The binder covers a patch of short helices and loops on acyl carrier protein from Pseudomonadota, the small protein that carries growing acyl chains. The patch mixes acidic side chains with nonpolar ones and includes a lysine near the C-terminus. The binder is an antibody Fv, numbered sequentially along each chain rather than by an antibody scheme. All structures and outcomes here are computed predictions, and none comes from an experiment.

Target sequence: MMTVSNEAIAQAIAARFNIEESRIVPDASLEDLGFDSLSQVDLAQLLRKKLGVQISDAQLSEVATVGDVLALANGKA

Starting design: VH: QVQLQQSGPELEKPGASVKISCKASGYTFTRYYMNWVKQSHGKSLEWIGLIIPKNGDTSYNQKFRGKATLTVDKSSSTAYMDLLSLTSEDSAVYFCARSSKYPRLLDYWGSGTPVTVSS VL: DIELTQSPAIMSASPGEKVTMTCSASSSVKLLHWYQQKSGTSPKRWIYDPSWKFSGVPGRFSGSGSGNSYSLTISSVEAEDDATYYCQQWRDNIITFGSGTKVEIK

Folding the sequences together gives this model.
Amino acid sequence: MMTVSNEAIAQAIAARFNIEESRIVPDASLEDLGFDSLSQVDLAQLLRKKLGVQISDAQLSEVATVGDVLALANGKA
Amino acid sequence: QVQLQQSGPELEKPGASVKISCKASGYTFTRYYMNWVKQSHGKSLEWIGLIIPKNGDTSYNQKFRGKATLTVDKSSSTAYMDLLSLTSEDSAVYFCARSSKYPRLLDYWGSGTPVTVSS
Amino acid sequence: DIELTQSPAIMSASPGEKVTMTCSASSSVKLLHWYQQKSGTSPKRWIYDPSWKFSGVPGRFSGSGSGNSYSLTISSVEAEDDATYYCQQWRDNIITFGSGTKVEIK
């Protein structure tokens, strides 16, 4: 799998969850963007199936910001 | 809006201890890590360590083990750093700074607490 | 520990000039962030690894790099860019900062 750009990840999140793309920035809180435990499961599904990103359940439980998602999605965590 | 409000300047004698505070507001305190950073005389920033408020776990820069002790009070959303056995080399501005786990980006910083140790 | 060496340590520039500063790591880093610190203030988040500018960061700033070599460029400096710029990495539960590049605007 090729490296996924931060822009592509942000665009996918914005589209999937109907959030303004300008709000998907690295320090943005997932809680403030309206994510809860169920939508975080949907987020993991998006990353795994649409973007080809492998994320463990343990890693997902530690996510608080968009920056966490970006770091995990790019294998930089 | 995220704010980190630090306690005021400290003037201490060699050998003393000081406890400085960092009160967080505008976010869920237990969902983020709190870092501490030292800056001496316009020199490079030095990471001291972090604490995970959710469970109290700490991680220290080896250089600061035995010098700094990090604690939190979850009920007041306040992080603390104790500096022990002060010397003139501890004179600096100390910042608290928030991060999350994976990027370890220091996204919001406190205003800094100057500590002066008289020689 | 990974050492981050920033070059130059100090530079002067006139408004309108292009400025490039570097951050070299002693070994490959996973993430490298940039901070701006103006005299008498706290550092402020500036660039998320390696090139994502935070809100309020002017378009004239650009970051680039990978592995152990990173740079920050200001395409046409302005007086408000007078500050010190720090890079920061994270690896093996250790955060380290670069030595800083102080940009002085005439």

At the start, CDR-H3 lies over target E62, D68 and their neighbours, while CDR-H1 reaches target E31 and V63 to T65. The light chain meets target P26, D27, L70 and K76. Each step makes one or two substitutions in the baseline, meaning the best design so far, and is judged against it.

Step 1 makes light-chain Y48→R in the framework, where the tyrosine rests against target P26, G67 and L70 and hydrogen-bonds to the G67 backbone. The variant comes out far behind in the prediction. It has no reliable placement on the target, so its contacts cannot be read. A flexible, charged side chain is probably a poor substitute for a ring on this largely nonpolar surface.

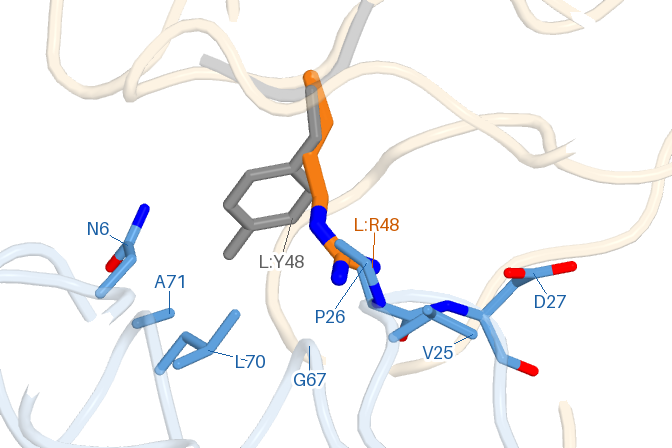
Light-chain Y48→R, overlaid on the earlier pose near target P26, G67 and L70, with the old side chain gray, the new one orange and target residues blue. Only one of the repeated predictions is pictured each time, with dashes for its possible hydrogen bonds; the text follows the consensus of the predictions, so the two can differ.

Step 2 pairs heavy-chain Y108→S in CDR-H3 with light-chain D49→R in CDR-L2. The tyrosine hydrogen-bonds to target D27, and the aspartate forms a salt bridge with target K76. Together they fall far behind, leaving the binding mode uncertain. Arginine would turn attraction to the target lysine into repulsion, but the effect cannot be separated from removal of the tyrosine.

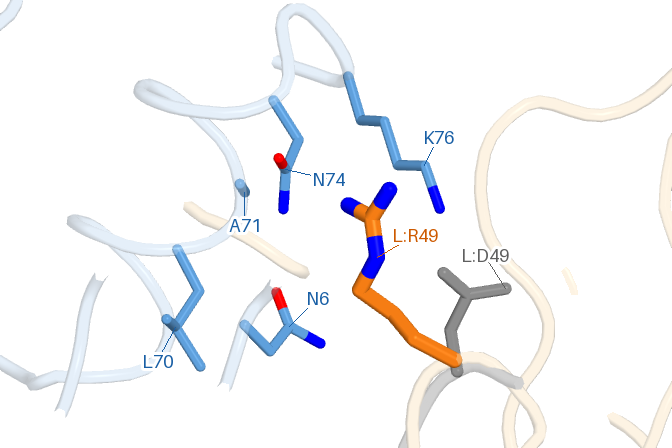
Light-chain D49→R, overlaid on the earlier pose near target L70, N74 and K76.

Step 3 tries heavy-chain K101→Y in CDR-H3. The lysine lies along target E62, and its backbone hydrogen-bonds to target D68. The prediction puts this variant far behind and yields no trustworthy complex. A flexible, positive side chain plausibly suits these acidic neighbours better than a bulky neutral ring does.

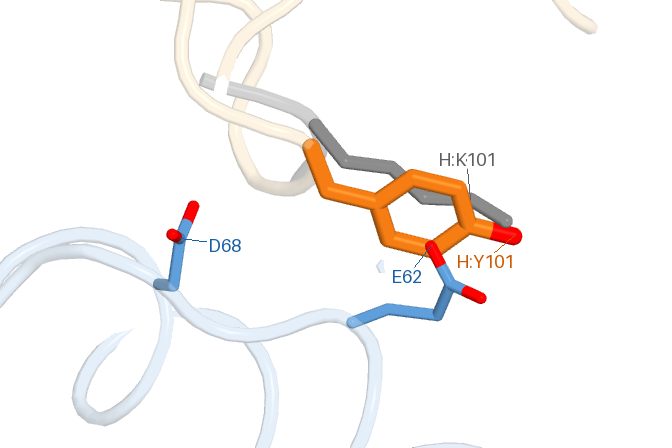
Heavy-chain K101→Y beside target E62 and D68.

Step 4 makes light-chain Y48→N, again replacing the ring that covers target P26, G67 and L70. It comes out far behind the baseline, with no convincing docked arrangement. Asparagine can form hydrogen bonds but is likely too short and polar to cover this surface. Along with the arginine result, this suggests that a broad aromatic face matters here.

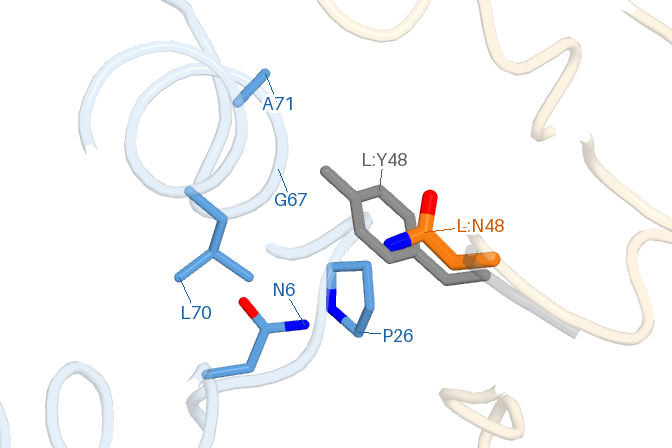
Light-chain Y48→N with target P26, G67 and L70.

In step 5, heavy-chain S100→V replaces a CDR-H3 serine that hydrogen-bonds to target T65 and D68. The design lands far behind in the prediction, and its position on the target is unresolved. Valine has no hydroxyl, and its branched nonpolar side chain may crowd two polar groups while offering neither a partner.

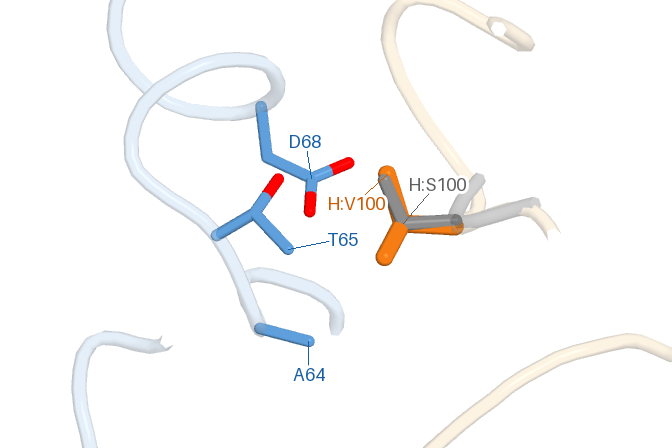
Heavy-chain S100→V, overlaid on the earlier pose near target A64, T65 and D68.

Step 6 introduces heavy-chain Y102→P. This CDR-H3 tyrosine touches target Q59, E62, D68, L72 and A77, hydrogen-bonds to the Q59 backbone, and bonds to D68 through its own backbone. Proline comes out far behind, and no dependable complex emerges. It removes both the ring and the backbone NH and also constrains the loop, any of which could account for the loss.

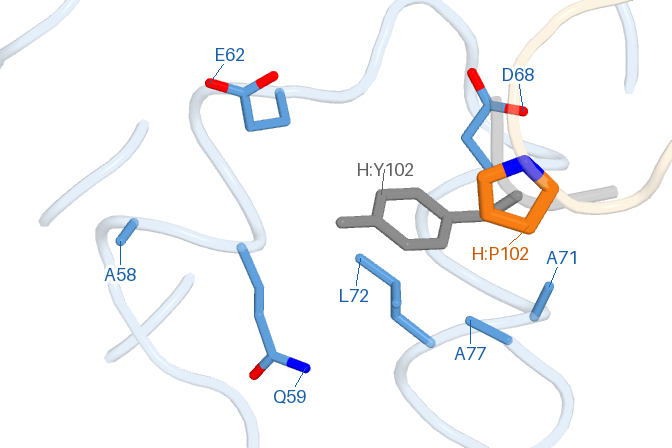
Heavy-chain Y102→P among target Q59, E62, D68, L72 and A77.

Step 7 combines heavy-chain T28→H in CDR-H1 with light-chain F54→K in CDR-L2. The threonine hydrogen-bonds to target E31, while the phenylalanine sits against target P26 and D27. The pair finishes far behind and cannot be placed with confidence. Lysine may cover the target proline poorly, or histidine may not fit where threonine does, and this step cannot distinguish the two.

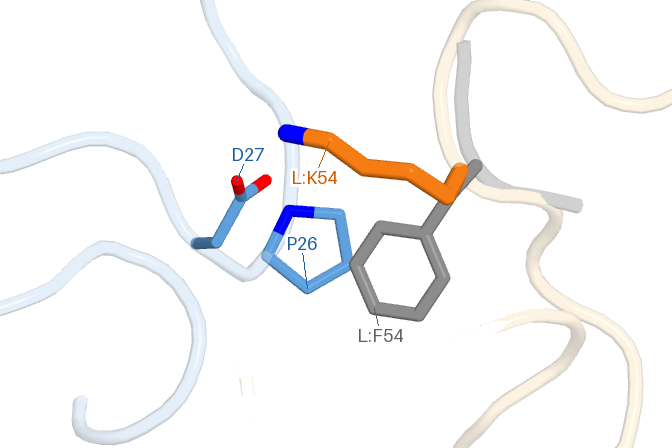
Light-chain F54→K, overlaid on the earlier pose beside target P26 and D27.

Step 8 makes light-chain L31→T in CDR-L1, where the leucine leans on target K76. The prediction comes out about level, so the starting design remains the baseline. Threonine touches the same lysine, which suggests that this contact does not need the full bulk of leucine.

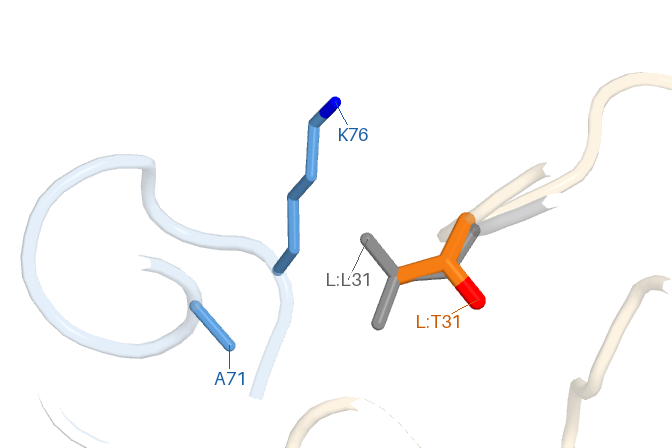
Light-chain L31→T near target A71 and K76.

Step 9 tests heavy-chain P103→L, at a CDR-H3 proline lying against target G67, D68 and A71. The variant comes out ahead in the prediction and becomes the baseline. Leucine touches target G67 and gives target D68 a backbone hydrogen bond, while heavy-chain Y102 gains contact with target V63. Hydrogen bonds are lost from heavy-chain S100 to target T65, heavy-chain K101 to target D68, and light-chain Y48 to target G67. The likely benefit is the backbone NH, which proline lacks, pointing toward a carboxylate.

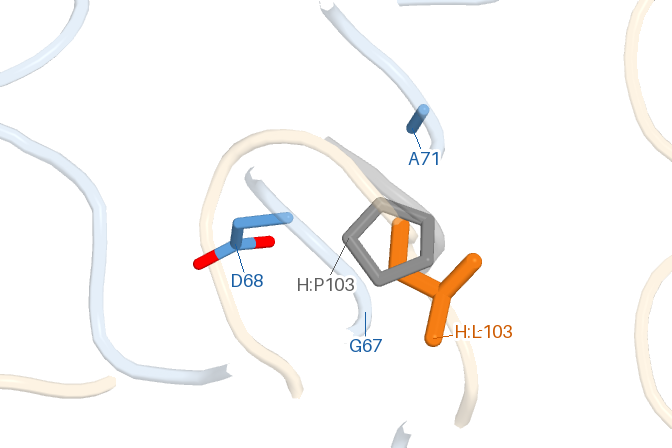
Heavy-chain P103→L with target G67, D68 and A71.

Step 10 makes light-chain L31→I, exchanging the leucine beside target K76 for its isomer. It ends roughly even with the baseline and is not kept. The lysine contact persists, as it does with threonine, so this position seems tolerant of modest changes in shape.

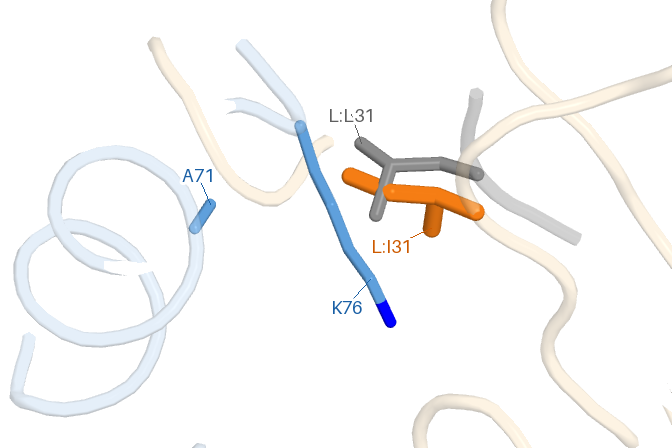
Light-chain L31→I near target A71 and K76.

In step 11, heavy-chain Y32→A replaces the CDR-H1 ring that covers target A64 and T65. The prediction leaves this design far behind, without a credible binding mode. A methyl group probably cannot span the distance to these small target residues.

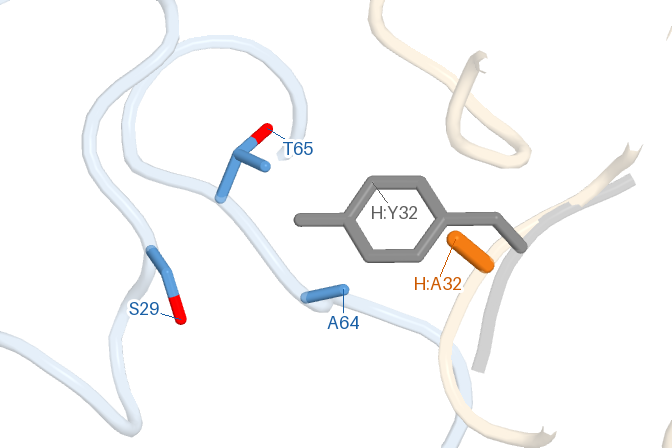
Heavy-chain Y32→A with target S29, A64 and T65.

Step 12 joins light-chain Y48→W with light-chain F54→L. In the current baseline, the tyrosine contacts only target P26 and the phenylalanine only target D27. The pair comes out ahead, and both substitutions carry forward. Tryptophan spreads across target P26, G67 and L70, and leucine meets target P26. Elsewhere, heavy-chain R31 gains packing against target E31 and A64 and a hydrogen bond to target Q40, while heavy-chain Y102 loses target V63. The larger ring plausibly covers the nonpolar patch more fully, though neither substitution is tested alone.

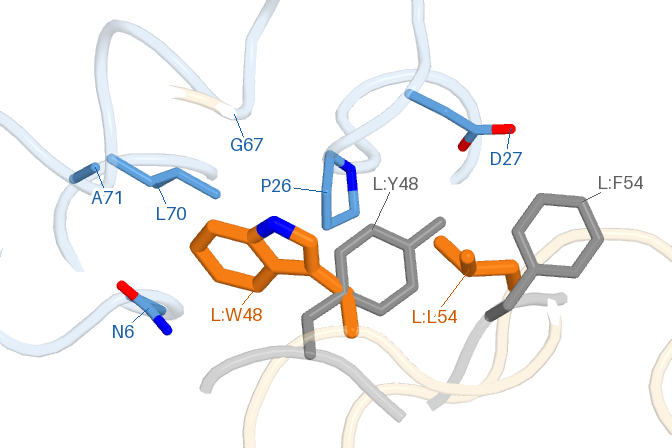
Light-chain Y48→W and F54→L with target P26, D27, G67 and L70.

Step 13 makes heavy-chain K101→N and, in CDR-L1, light-chain K30→E. These lysines rest against target E62 and K76, respectively. The result is far behind the baseline. The asparagine only grazes target E62 and D68, and the glutamate hardly reaches target K76 despite its complementary charge. Heavy-chain R31 also loses its packing against target E31, and heavy-chain R104 loses a hydrogen bond to the target A77 backbone. Shorter reach may be the problem at either position or both.

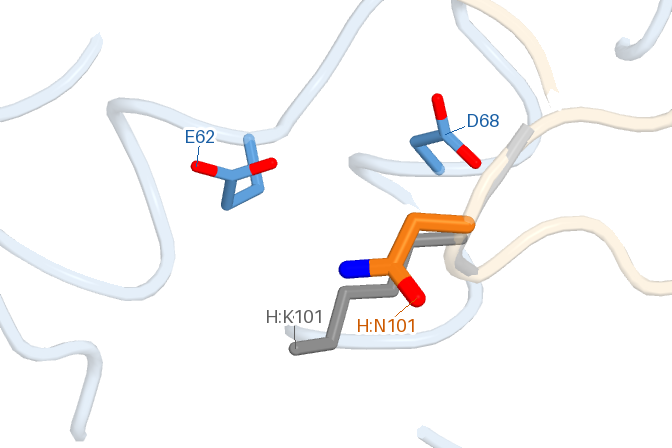
Heavy-chain K101→N beside target E62 and D68.

Step 14 tries heavy-chain Y102→H. The tyrosine still contacts target Q59, E62, D68, L72 and A77, with its backbone bonded to D68. Histidine comes out far behind in the prediction. It keeps the backbone bond and adds a hydrogen bond to target E62, but no longer packs against target Q59 or E62. Heavy-chain R31 and light-chain W48 lose some packing too. The new polar contact apparently does not compensate for a smaller ring.

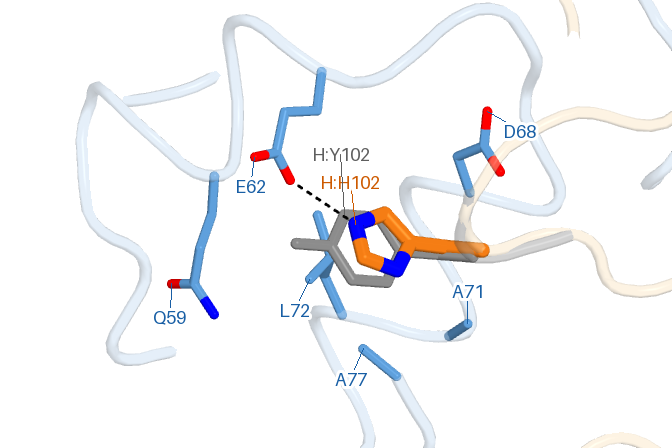
Heavy-chain Y102→H among target Q59, E62, D68, L72 and A77.

Step 15 makes heavy-chain Y102→F, removing only the hydroxyl from the ring that spans target Q59, E62, L72 and their neighbours. This comes out behind, though less severely than histidine. Phenylalanine keeps the tyrosine's contacts and adds target V63, and heavy-chain K101 gains a salt bridge to target E62. However, heavy-chain R104 loses contact with target A77, light-chain K30 with target K76, and light-chain W48 with target G67. The local contacts do not explain the setback, although the hydroxyl may influence how the whole Fv sits.

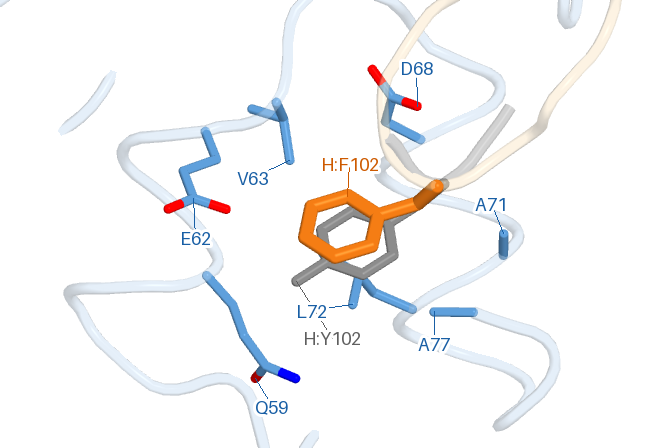
Heavy-chain Y102→F among target Q59, E62, V63, D68 and L72.

Step 16 makes heavy-chain L103→S. The leucine now touches target P26 and G67, and its backbone bonds to target D68. Serine comes out ahead in the prediction and joins the baseline. It retains the target G67 contact and the backbone bond. Heavy-chain S100 regains its hydrogen bond to target T65, heavy-chain Y32 gains one to target S29, and heavy-chain Y102 again reaches target V63, while heavy-chain R31 gives up its gains from step 12. Leucine's bulk thus appears unnecessary, and a small residue may supply the same NH while letting the loop settle.

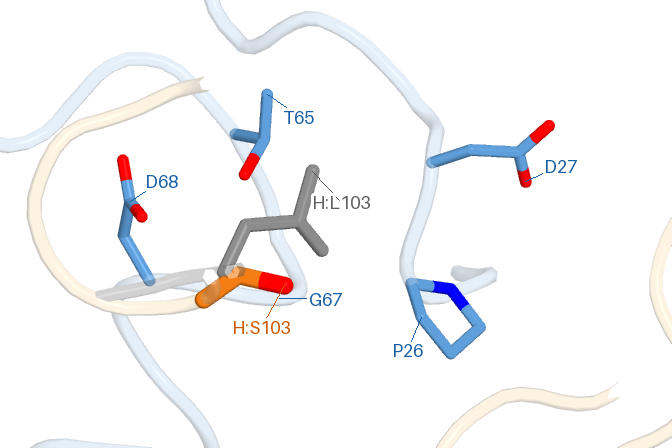
Heavy-chain L103→S with target P26, T65, G67 and D68.

Step 17 couples heavy-chain R31→H in CDR-H1 with light-chain W48→D. The arginine hydrogen-bonds to the target V63 backbone, and the tryptophan covers target P26, G67 and L70. The variant falls far behind, and the binder shifts on the target. Histidine bonds to target E62, while the aspartate forms a salt bridge with target R48 but sits near the like-charged target D57. Heavy-chain T28, Y32 and S100 all lose hydrogen bonds. Loss of the aromatic ring is a plausible cause, given steps 1 and 4, but it is not isolated here.

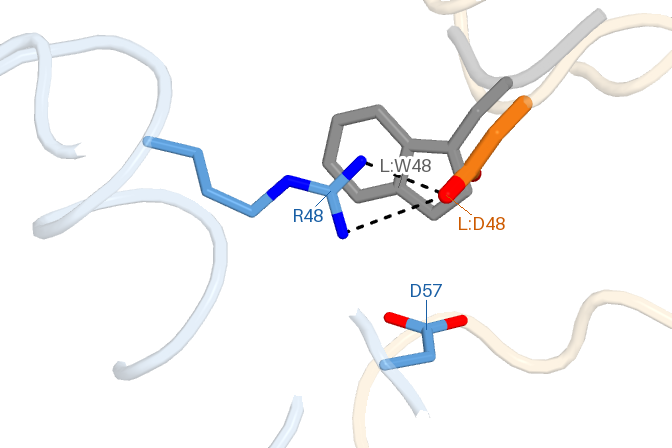
Light-chain W48→D near target R48 and D57, with the old binder overlaid on the new pose.

Step 18 makes heavy-chain R31→N alone, replacing the side chain that bonds to the target V63 backbone. The prediction is about level, and the baseline keeps arginine. Asparagine merely brushes target E31 and A64, so the arginine's hydrogen bond seems to contribute little in this design.

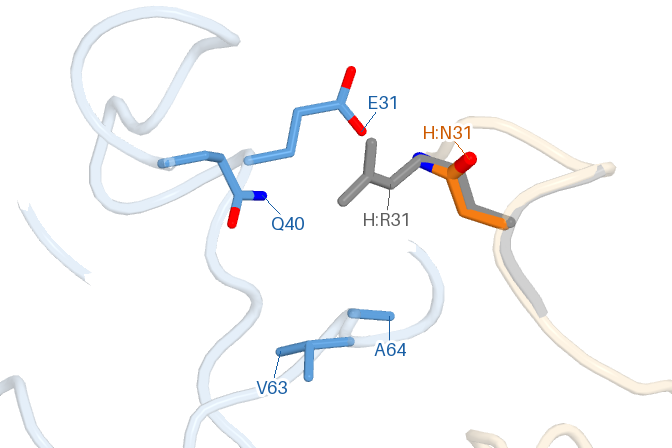
Heavy-chain R31→N with target E31, Q40, V63 and A64.

The best design overall is the baseline from step 16. It carries heavy-chain P103→S, reached by way of leucine, along with light-chain Y48→W and F54→L. It comes out far ahead of the start in the prediction, and its interface is modelled with confidence.

Final design: VH: QVQLQQSGPELEKPGASVKISCKASGYTFTRYYMNWVKQSHGKSLEWIGLIIPKNGDTSYNQKFRGKATLTVDKSSSTAYMDLLSLTSEDSAVYFCARSSKYSRLLDYWGSGTPVTVSS VL: DIELTQSPAIMSASPGEKVTMTCSASSSVKLLHWYQQKSGTSPKRWIWDPSWKLSGVPGRFSGSGSGNSYSLTISSVEAEDDATYYCQQWRDNIITFGSGTKVEIK

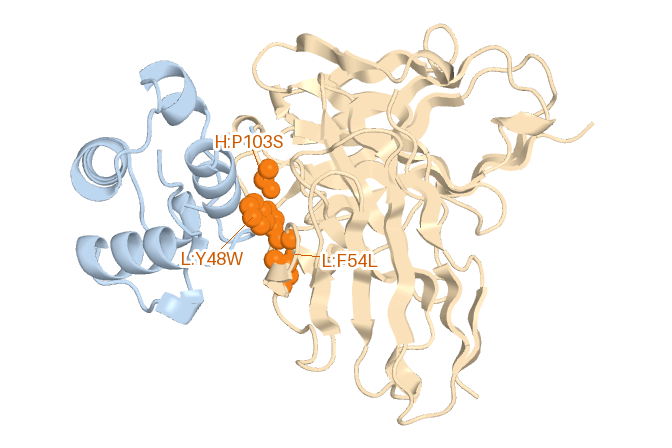
The whole final complex, with the target pale blue, the binder pale orange and side chains that differ from the start as orange spheres.

Against this target, the predictions favor a CDR-H3 that surrounds target D68 with hydrogen-bond donors. That means a small hydroxyl side chain at heavy-chain 100 and free backbone NH groups at heavy-chain 102 and 103. Of the residues tried, tyrosine does best at heavy-chain 102 and serine at heavy-chain 103, with lysine at heavy-chain 101 lying along target E62. Aromatic cover is favored on either side, from heavy-chain Y32 over target A64 and T65 and from a large ring at light-chain 48 over target P26, G67 and L70. The best combination seen there is tryptophan with leucine at light-chain 54. Keeping light-chain D49 opposite target K76 and heavy-chain T28 beside target E31 looks prudent, although the evidence comes only from paired substitutions.

Position 31 in each binder chain tolerates the single substitutions tried. The predictions disfavor shrinking the central aromatic residues, putting charged or small polar side chains on the nonpolar patch, and replacing the donors around target D68 with valine or proline. An added hydrogen bond or salt bridge is not expected to improve binding if it costs packing across the rest of the interface.